A tyrosine on an exposed helix stood at the centre of the binding site on mouse mitochondrial cytochrome c oxidase subunit 5A, the target of this nanobody. All structures and binding effects described here were computed, not measured.

Target sequence: SHGSHETDEEFDARWVTYFNKPDIDAWELRKGMNTLVGYDLVPEPKIIDAALRACRRLNDFASAVRILEVVKDKAGPHKEIYPYVIQELRPTLNELGISTPEELGLDKV

Starting nanobody: QLQLVESGGGLVQAGGSMRLSCAASRNISSYLTGWHRQAPGKQRELVAKILYEFTDYADSVKGRFTISRDNTKNTVYLQMNSLKVEDTAVYYCAAIDIRNLEEYWGQGTQVTVSS

Numbering is sequential along each chain and follows no antibody scheme. That tyrosine, target Tyr84, was surrounded by binder Leu32 from CDR1 and Lys49, Leu51, Tyr52, Phe54 and Asp56 from CDR2. CDR3 met target His78 and Ile81 and extended its Arg99 towards an acidic patch. This nanobody was the first working design.

## Variant 1

Binder phenylalanine 54 to glutamine, in CDR2, was paired with isoleucine 98 to asparagine, in CDR3. The predicted hold on the target was far looser. Phe54 had rested against target Tyr84, Gln87 and Glu88, and Ile98 against target Ile81. No reliable pose emerged, so lost hydrophobic contact was only a plausible cause. Neither swap was kept.

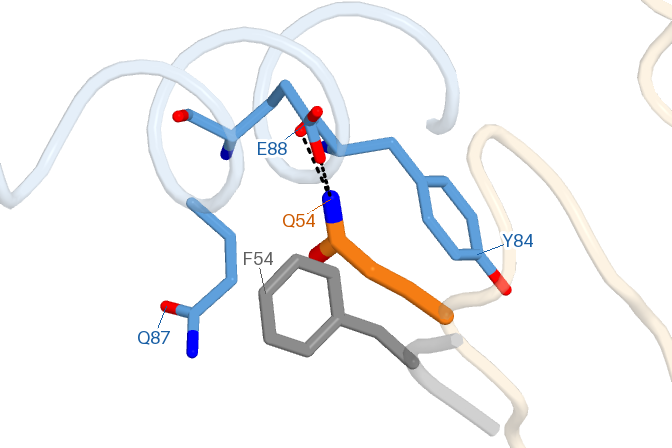
Binder phenylalanine 54 (gray) to glutamine (orange), with target Tyr84, Gln87 and Glu88 (blue). Dashes in these pictures mark polar contacts in a single prediction; the text goes by what most predictions agree on, which may be fewer bonds.

## Variant 2

Compared with the working design, the binder carrying phenylalanine 54 to tyrosine and isoleucine 98 to arginine showed a loss of predicted affinity. Tyr54 hydrogen-bonded to target Gln87 and the Pro83 backbone, while Arg98 formed a salt bridge with target Glu44. However, binder Leu32 and Lys49 no longer lay against target Tyr84, which may have outweighed those polar gains. Both swaps were dropped.

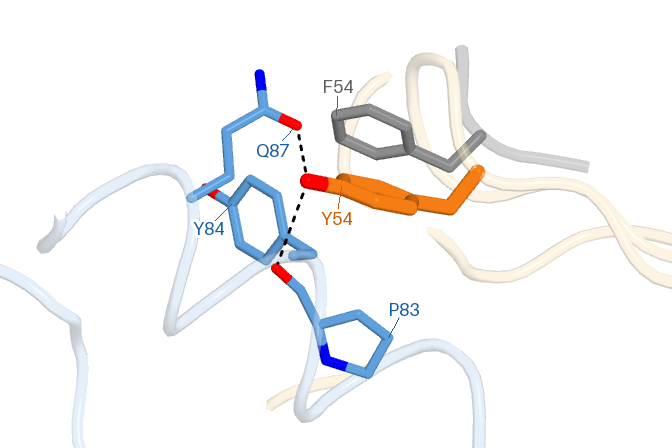
Binder phenylalanine 54 to tyrosine, with the old binder overlaid on the new pose, beside target Pro83, Tyr84 and Gln87.

## Variant 3

Judged against the working design, binder phenylalanine 54 to valine with isoleucine 98 to methionine greatly diminished predicted binding. The nanobody could not be placed with confidence. Both replacements were hydrophobic, suggesting that nonpolar character alone was insufficient beside target Tyr84 and Ile81. Neither was retained.

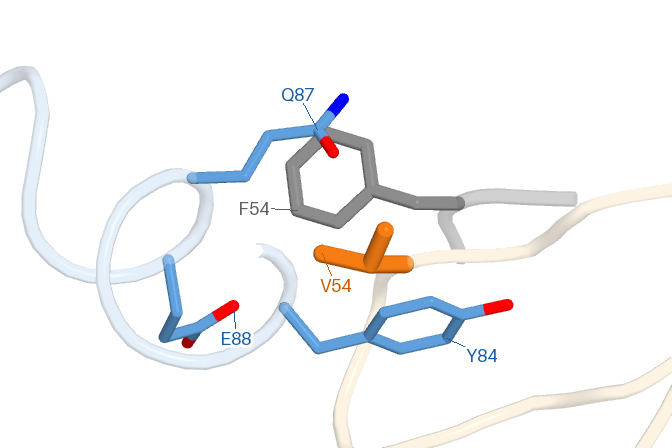
Binder phenylalanine 54 to valine, with target Tyr84, Gln87 and Glu88.

## Variant 4

The swaps were binder tyrosine 52 to tryptophan and phenylalanine 54 to tyrosine, both in CDR2. The modelled hold was slightly looser. Trp52 added contact with target Val85, and Tyr54 kept the phenylalanine's partners while hydrogen-bonding to the target Gln87 backbone. These gains did not explain the decline, and the pair was set aside.

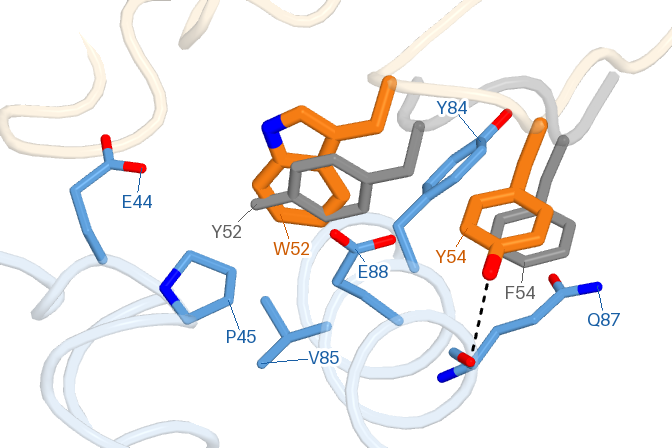
Binder tyrosine 52 to tryptophan and phenylalanine 54 to tyrosine, with target Pro45, Tyr84, Val85, Gln87 and Glu88.

## Variant 5

Relative to the working design, the binder carrying tyrosine 52 to tryptophan alone showed a slight gain in predicted affinity. The larger ring preserved contact with target Pro45, Tyr84 and Glu88 and reached Val85, probably covering more nonpolar surface. Trp52 was carried forward. By comparison, binder Tyr54 appeared to be the liability in variant 4.

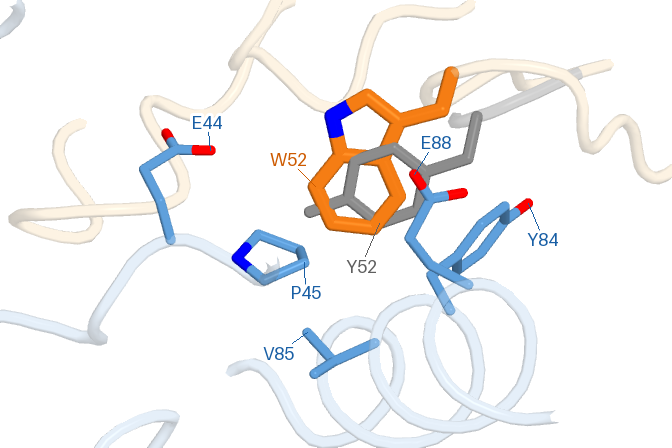
Binder tyrosine 52 to tryptophan, with target Pro45, Tyr84, Val85 and Glu88.

## Variant 6

Against the working design, binder glutamate 53 to glycine, in CDR2, with isoleucine 98 to valine improved predicted binding. Glu53 had sat near the likewise negative target Glu88, whereas glycine made no lasting contact. Val98 only grazed target Val42 and Ile81, and binder Leu101 gained contact with target Pro77. Relief of charge repulsion was a reasonable explanation, although neither swap was isolated. Both were kept.

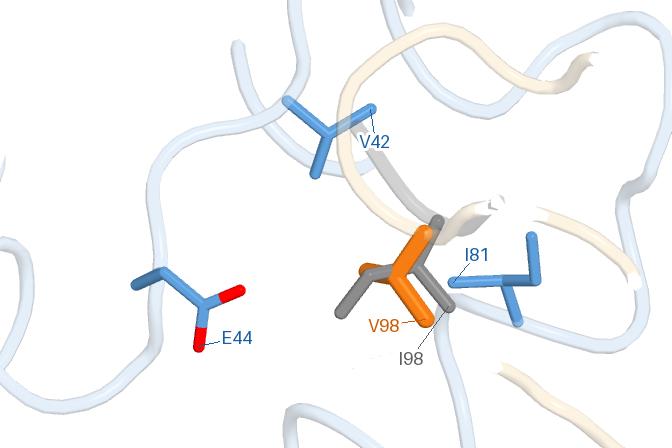
Binder isoleucine 98 to valine, with target Val42, Glu44 and Ile81.

## Variant 7

Binder glycine 53 to serine was combined with phenylalanine 54 to histidine. The computed hold was looser. Ser53 brushed target Glu88, while His54 stayed against target Tyr84 and hydrogen-bonded to Gln87 and the Glu88 backbone. The cost may have arisen in CDR3, where binder Leu101 and Glu103 parted from target Pro77 and His78, respectively. The pair was discarded.

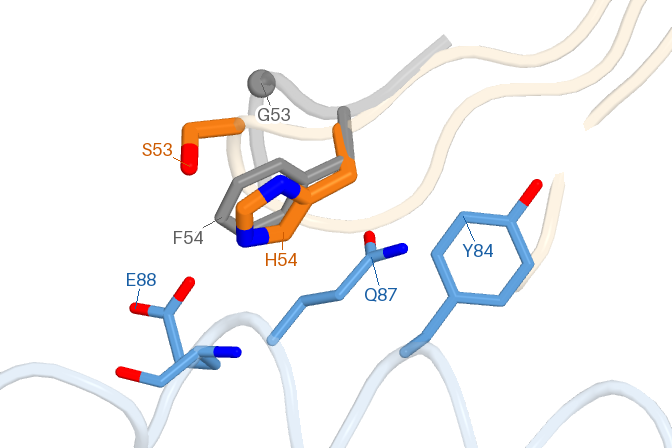
Binder glycine 53 to serine and phenylalanine 54 to histidine, with target Tyr84, Gln87 and Glu88.

## Variant 8

Compared with the working design, the binder carrying tryptophan 52 to tyrosine and phenylalanine 54 to arginine showed a large loss of predicted affinity. Tyr52 retained the tryptophan's partners, but Arg54 lost contact with target Glu88 despite their opposite charges. Because tyrosine at 52 had earlier been only slightly inferior, removing the ring at 54 seemed the likelier cause. Neither swap was adopted.

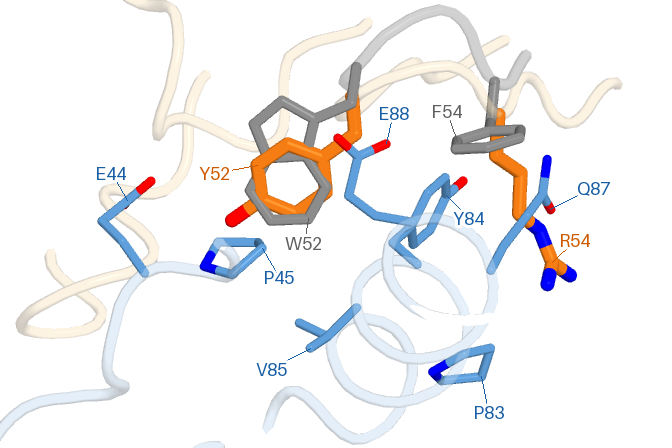
Binder tryptophan 52 to tyrosine and phenylalanine 54 to arginine, with target Pro45, Tyr84, Val85, Gln87 and Glu88.

## Variant 9

Judged against the working design, binder serine 30 to asparagine, in CDR1, with phenylalanine 54 to histidine slightly improved predicted binding. Asn30 preserved serine's hydrogen bond to target Glu44 and also leaned against that residue. His54 kept a flat ring beside target Tyr84, Gln87 and Glu88, adding a hydrogen bond to Glu88. Either could have helped, and both were carried forward.

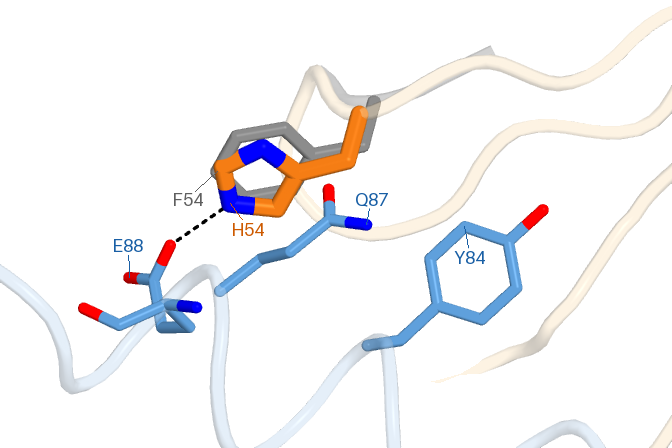
Binder phenylalanine 54 to histidine, with target Tyr84, Gln87 and Glu88.

## Variant 10

The swaps were binder glycine 53 to arginine and histidine 54 to phenylalanine. The predicted hold was looser. Arg53 formed a salt bridge with target Glu88, but hydrogen bonds from binder positions 30, 54 and 103 to target Glu44, Glu88 and His78 disappeared. The new charge pair apparently did not repay its costs, and neither swap was kept.

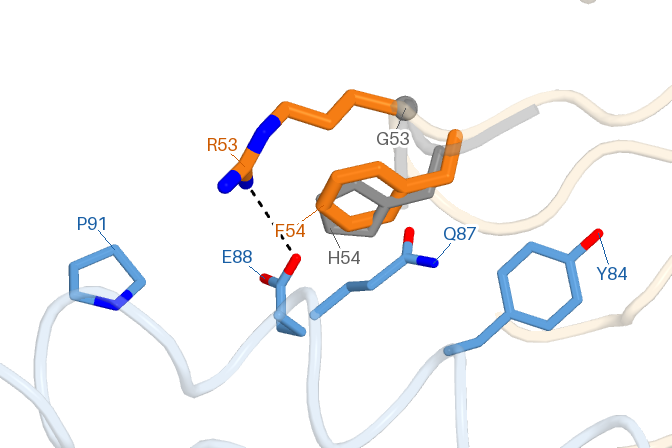
Binder glycine 53 to arginine and histidine 54 to phenylalanine, with target Tyr84, Gln87, Glu88 and Pro91.

## Variant 11

Relative to the working design, the binder carrying glycine 53 to serine alone showed a slight loss of computed affinity. Serine scarcely reached target Glu88, and binder His54 no longer nestled against that residue. Glycine may have allowed a loop shape that side chains disfavored, and it stayed.

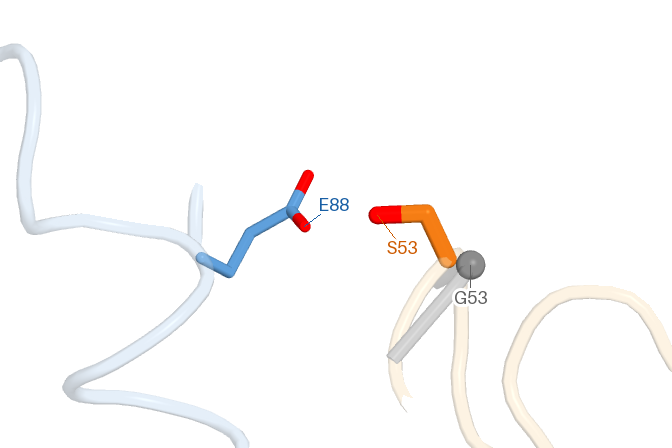
Binder glycine 53 to serine, with target Glu88.

## Variant 12

Against the working design, binder histidine 54 to phenylalanine left predicted binding essentially unchanged. The ring kept its neighbours, while its hydrogen bond to target Glu88 and binder Asn30's contacts with target Glu44 vanished. Those interactions thus seemed to contribute little, and binder Arg53 emerged as the probable liability in variant 10. His54 remained.

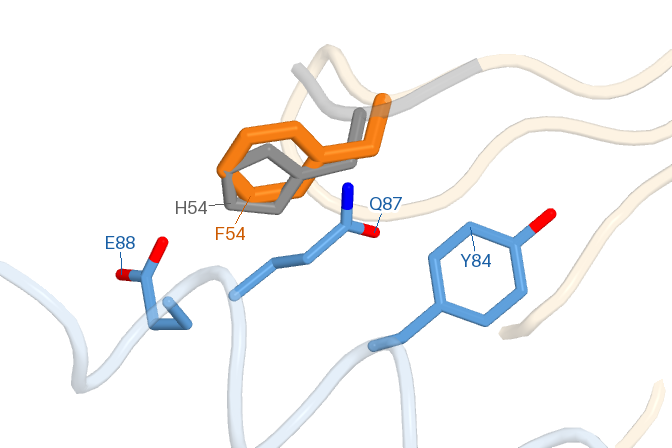
Binder histidine 54 to phenylalanine, with target Tyr84, Gln87 and Glu88.

## Variant 13

The swap was binder aspartate 97 to glutamine, in CDR3. The modelled hold was tighter. Asp97 had made no persistent contact, and Gln97 only skimmed target Asp8, although binder Val98 now settled against target Val42. Removing a negative charge near the target's acidic patch probably helped. Gln97 joined the working design.

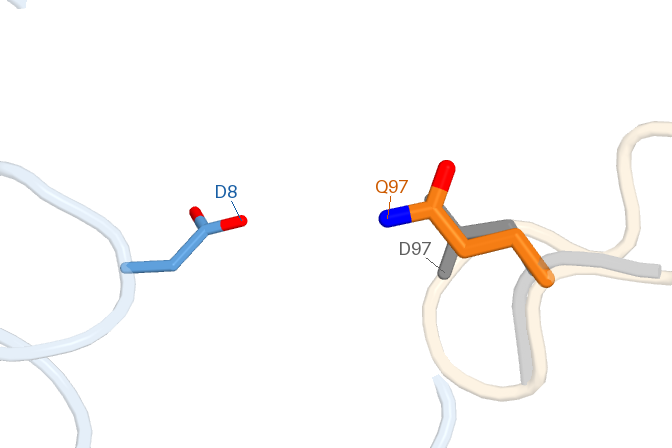
Binder aspartate 97 to glutamine, with target Asp8.

## Variant 14

Compared with the working design, the binder carrying valine 98 to tryptophan and glutamate 103 to threonine, both in CDR3, showed a large loss of predicted affinity. Valine had met only target Val42, whereas Trp98 spread across Val42 to Pro45, Ile81 and Val85. Binder Arg99 lost its backbone hydrogen bond to target Val42, and binder Trp52 lost target Val85, suggesting crowding. Thr103 also gave up most contact with target His78, so blame could not be apportioned. Both swaps were dropped.

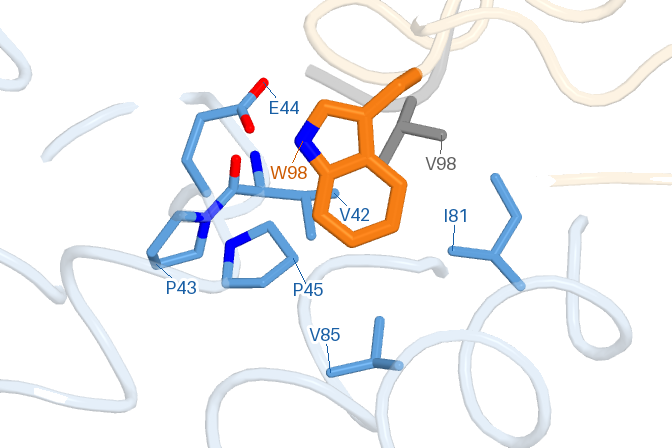
Binder valine 98 to tryptophan, with target Val42, Pro43, Glu44, Pro45, Ile81 and Val85.

## Variant 15

Judged against the working design, binder isoleucine 96 to aspartate, in CDR3, diminished predicted binding. The position traded contact with target His78 for a salt bridge with Lys79, while binder Asp56 came close to the similarly charged target Glu80. Nonpolar cover of the histidine appeared more valuable than the ion pair, and Ile96 was retained.

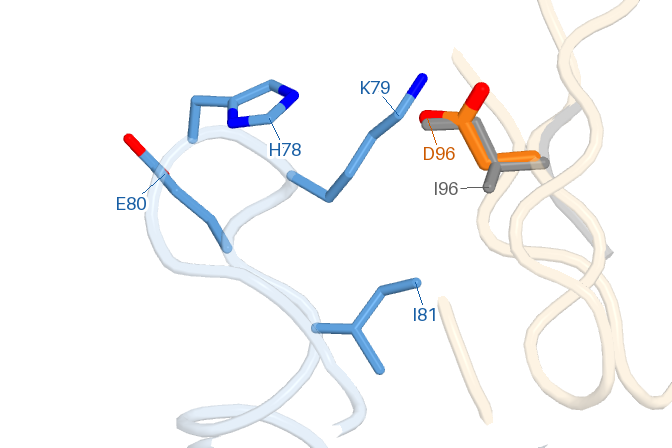
Binder isoleucine 96 to aspartate, with target His78, Lys79, Glu80 and Ile81.

## Variant 16

Binder leucine 32 to methionine, in CDR1, accompanied glutamate 103 to threonine. The computed hold was looser. Met32 added target Ile81 to leucine's partners, Glu80 and Tyr84. However, Thr103 again hardly met target His78, and binder Leu101 lost target Val42 and Pro77. Poorer CDR3 seating was a possible cause, though neither swap was tested alone. Neither was kept.

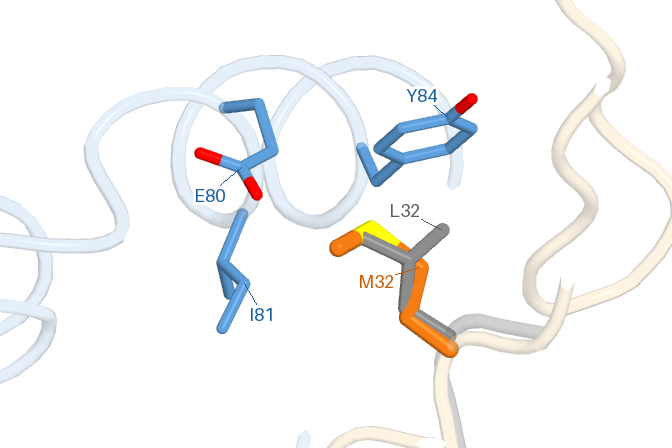
Binder leucine 32 to methionine, with target Glu80, Ile81 and Tyr84.

## The final design and the target's preferences

Variant 13 was the best overall, with a confidently modelled interface and far better predicted binding than the start. Its new residues were Asn30, Trp52, Gly53, His54, Gln97 and Val98.

Final nanobody: QLQLVESGGGLVQAGGSMRLSCAASRNISNYLTGWHRQAPGKQRELVAKILWGHTDYADSVKGRFTISRDNTKNTVYLQMNSLKVEDTAVYYCAAIQVRNLEEYWGQGTQVTVSS

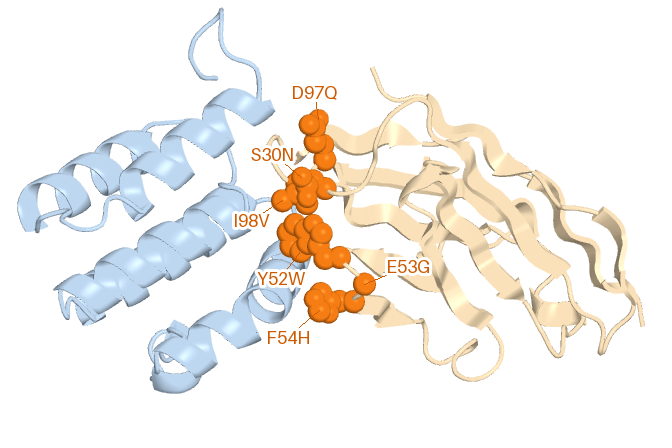
The final complex, with the target pale blue, the binder pale orange and side chains differing from the start as orange spheres.

Around target Tyr84, the predictions favored tryptophan at binder position 52 and histidine or phenylalanine at 54, supported by the unchanged Leu32, Lys49 and Leu51. Target His78 was best served by nonpolar binder Ile96, alongside Leu101 and Glu103. Binder Arg99, never varied, formed salt bridges with target Asp8, Asp12 and Glu44 and a backbone hydrogen bond with Val42. Near the target's acidic residues, the favored designs replaced binder acids with neutral residues, glycine at 53 and glutamine at 97, and had a compact hydrophobic residue at 98 and a small polar one at 30.

The predictions disfavored serine or arginine at binder position 53, tyrosine at 54 and aspartate at 96. Non-aromatic residues at 54, polar, long or bulky residues at 98, and threonine at 103 also fared poorly, though only ever in paired swaps. Overall, the predictions favored preserving the fit around target Tyr84 and His78 over adding salt bridges or hydrogen bonds at its expense.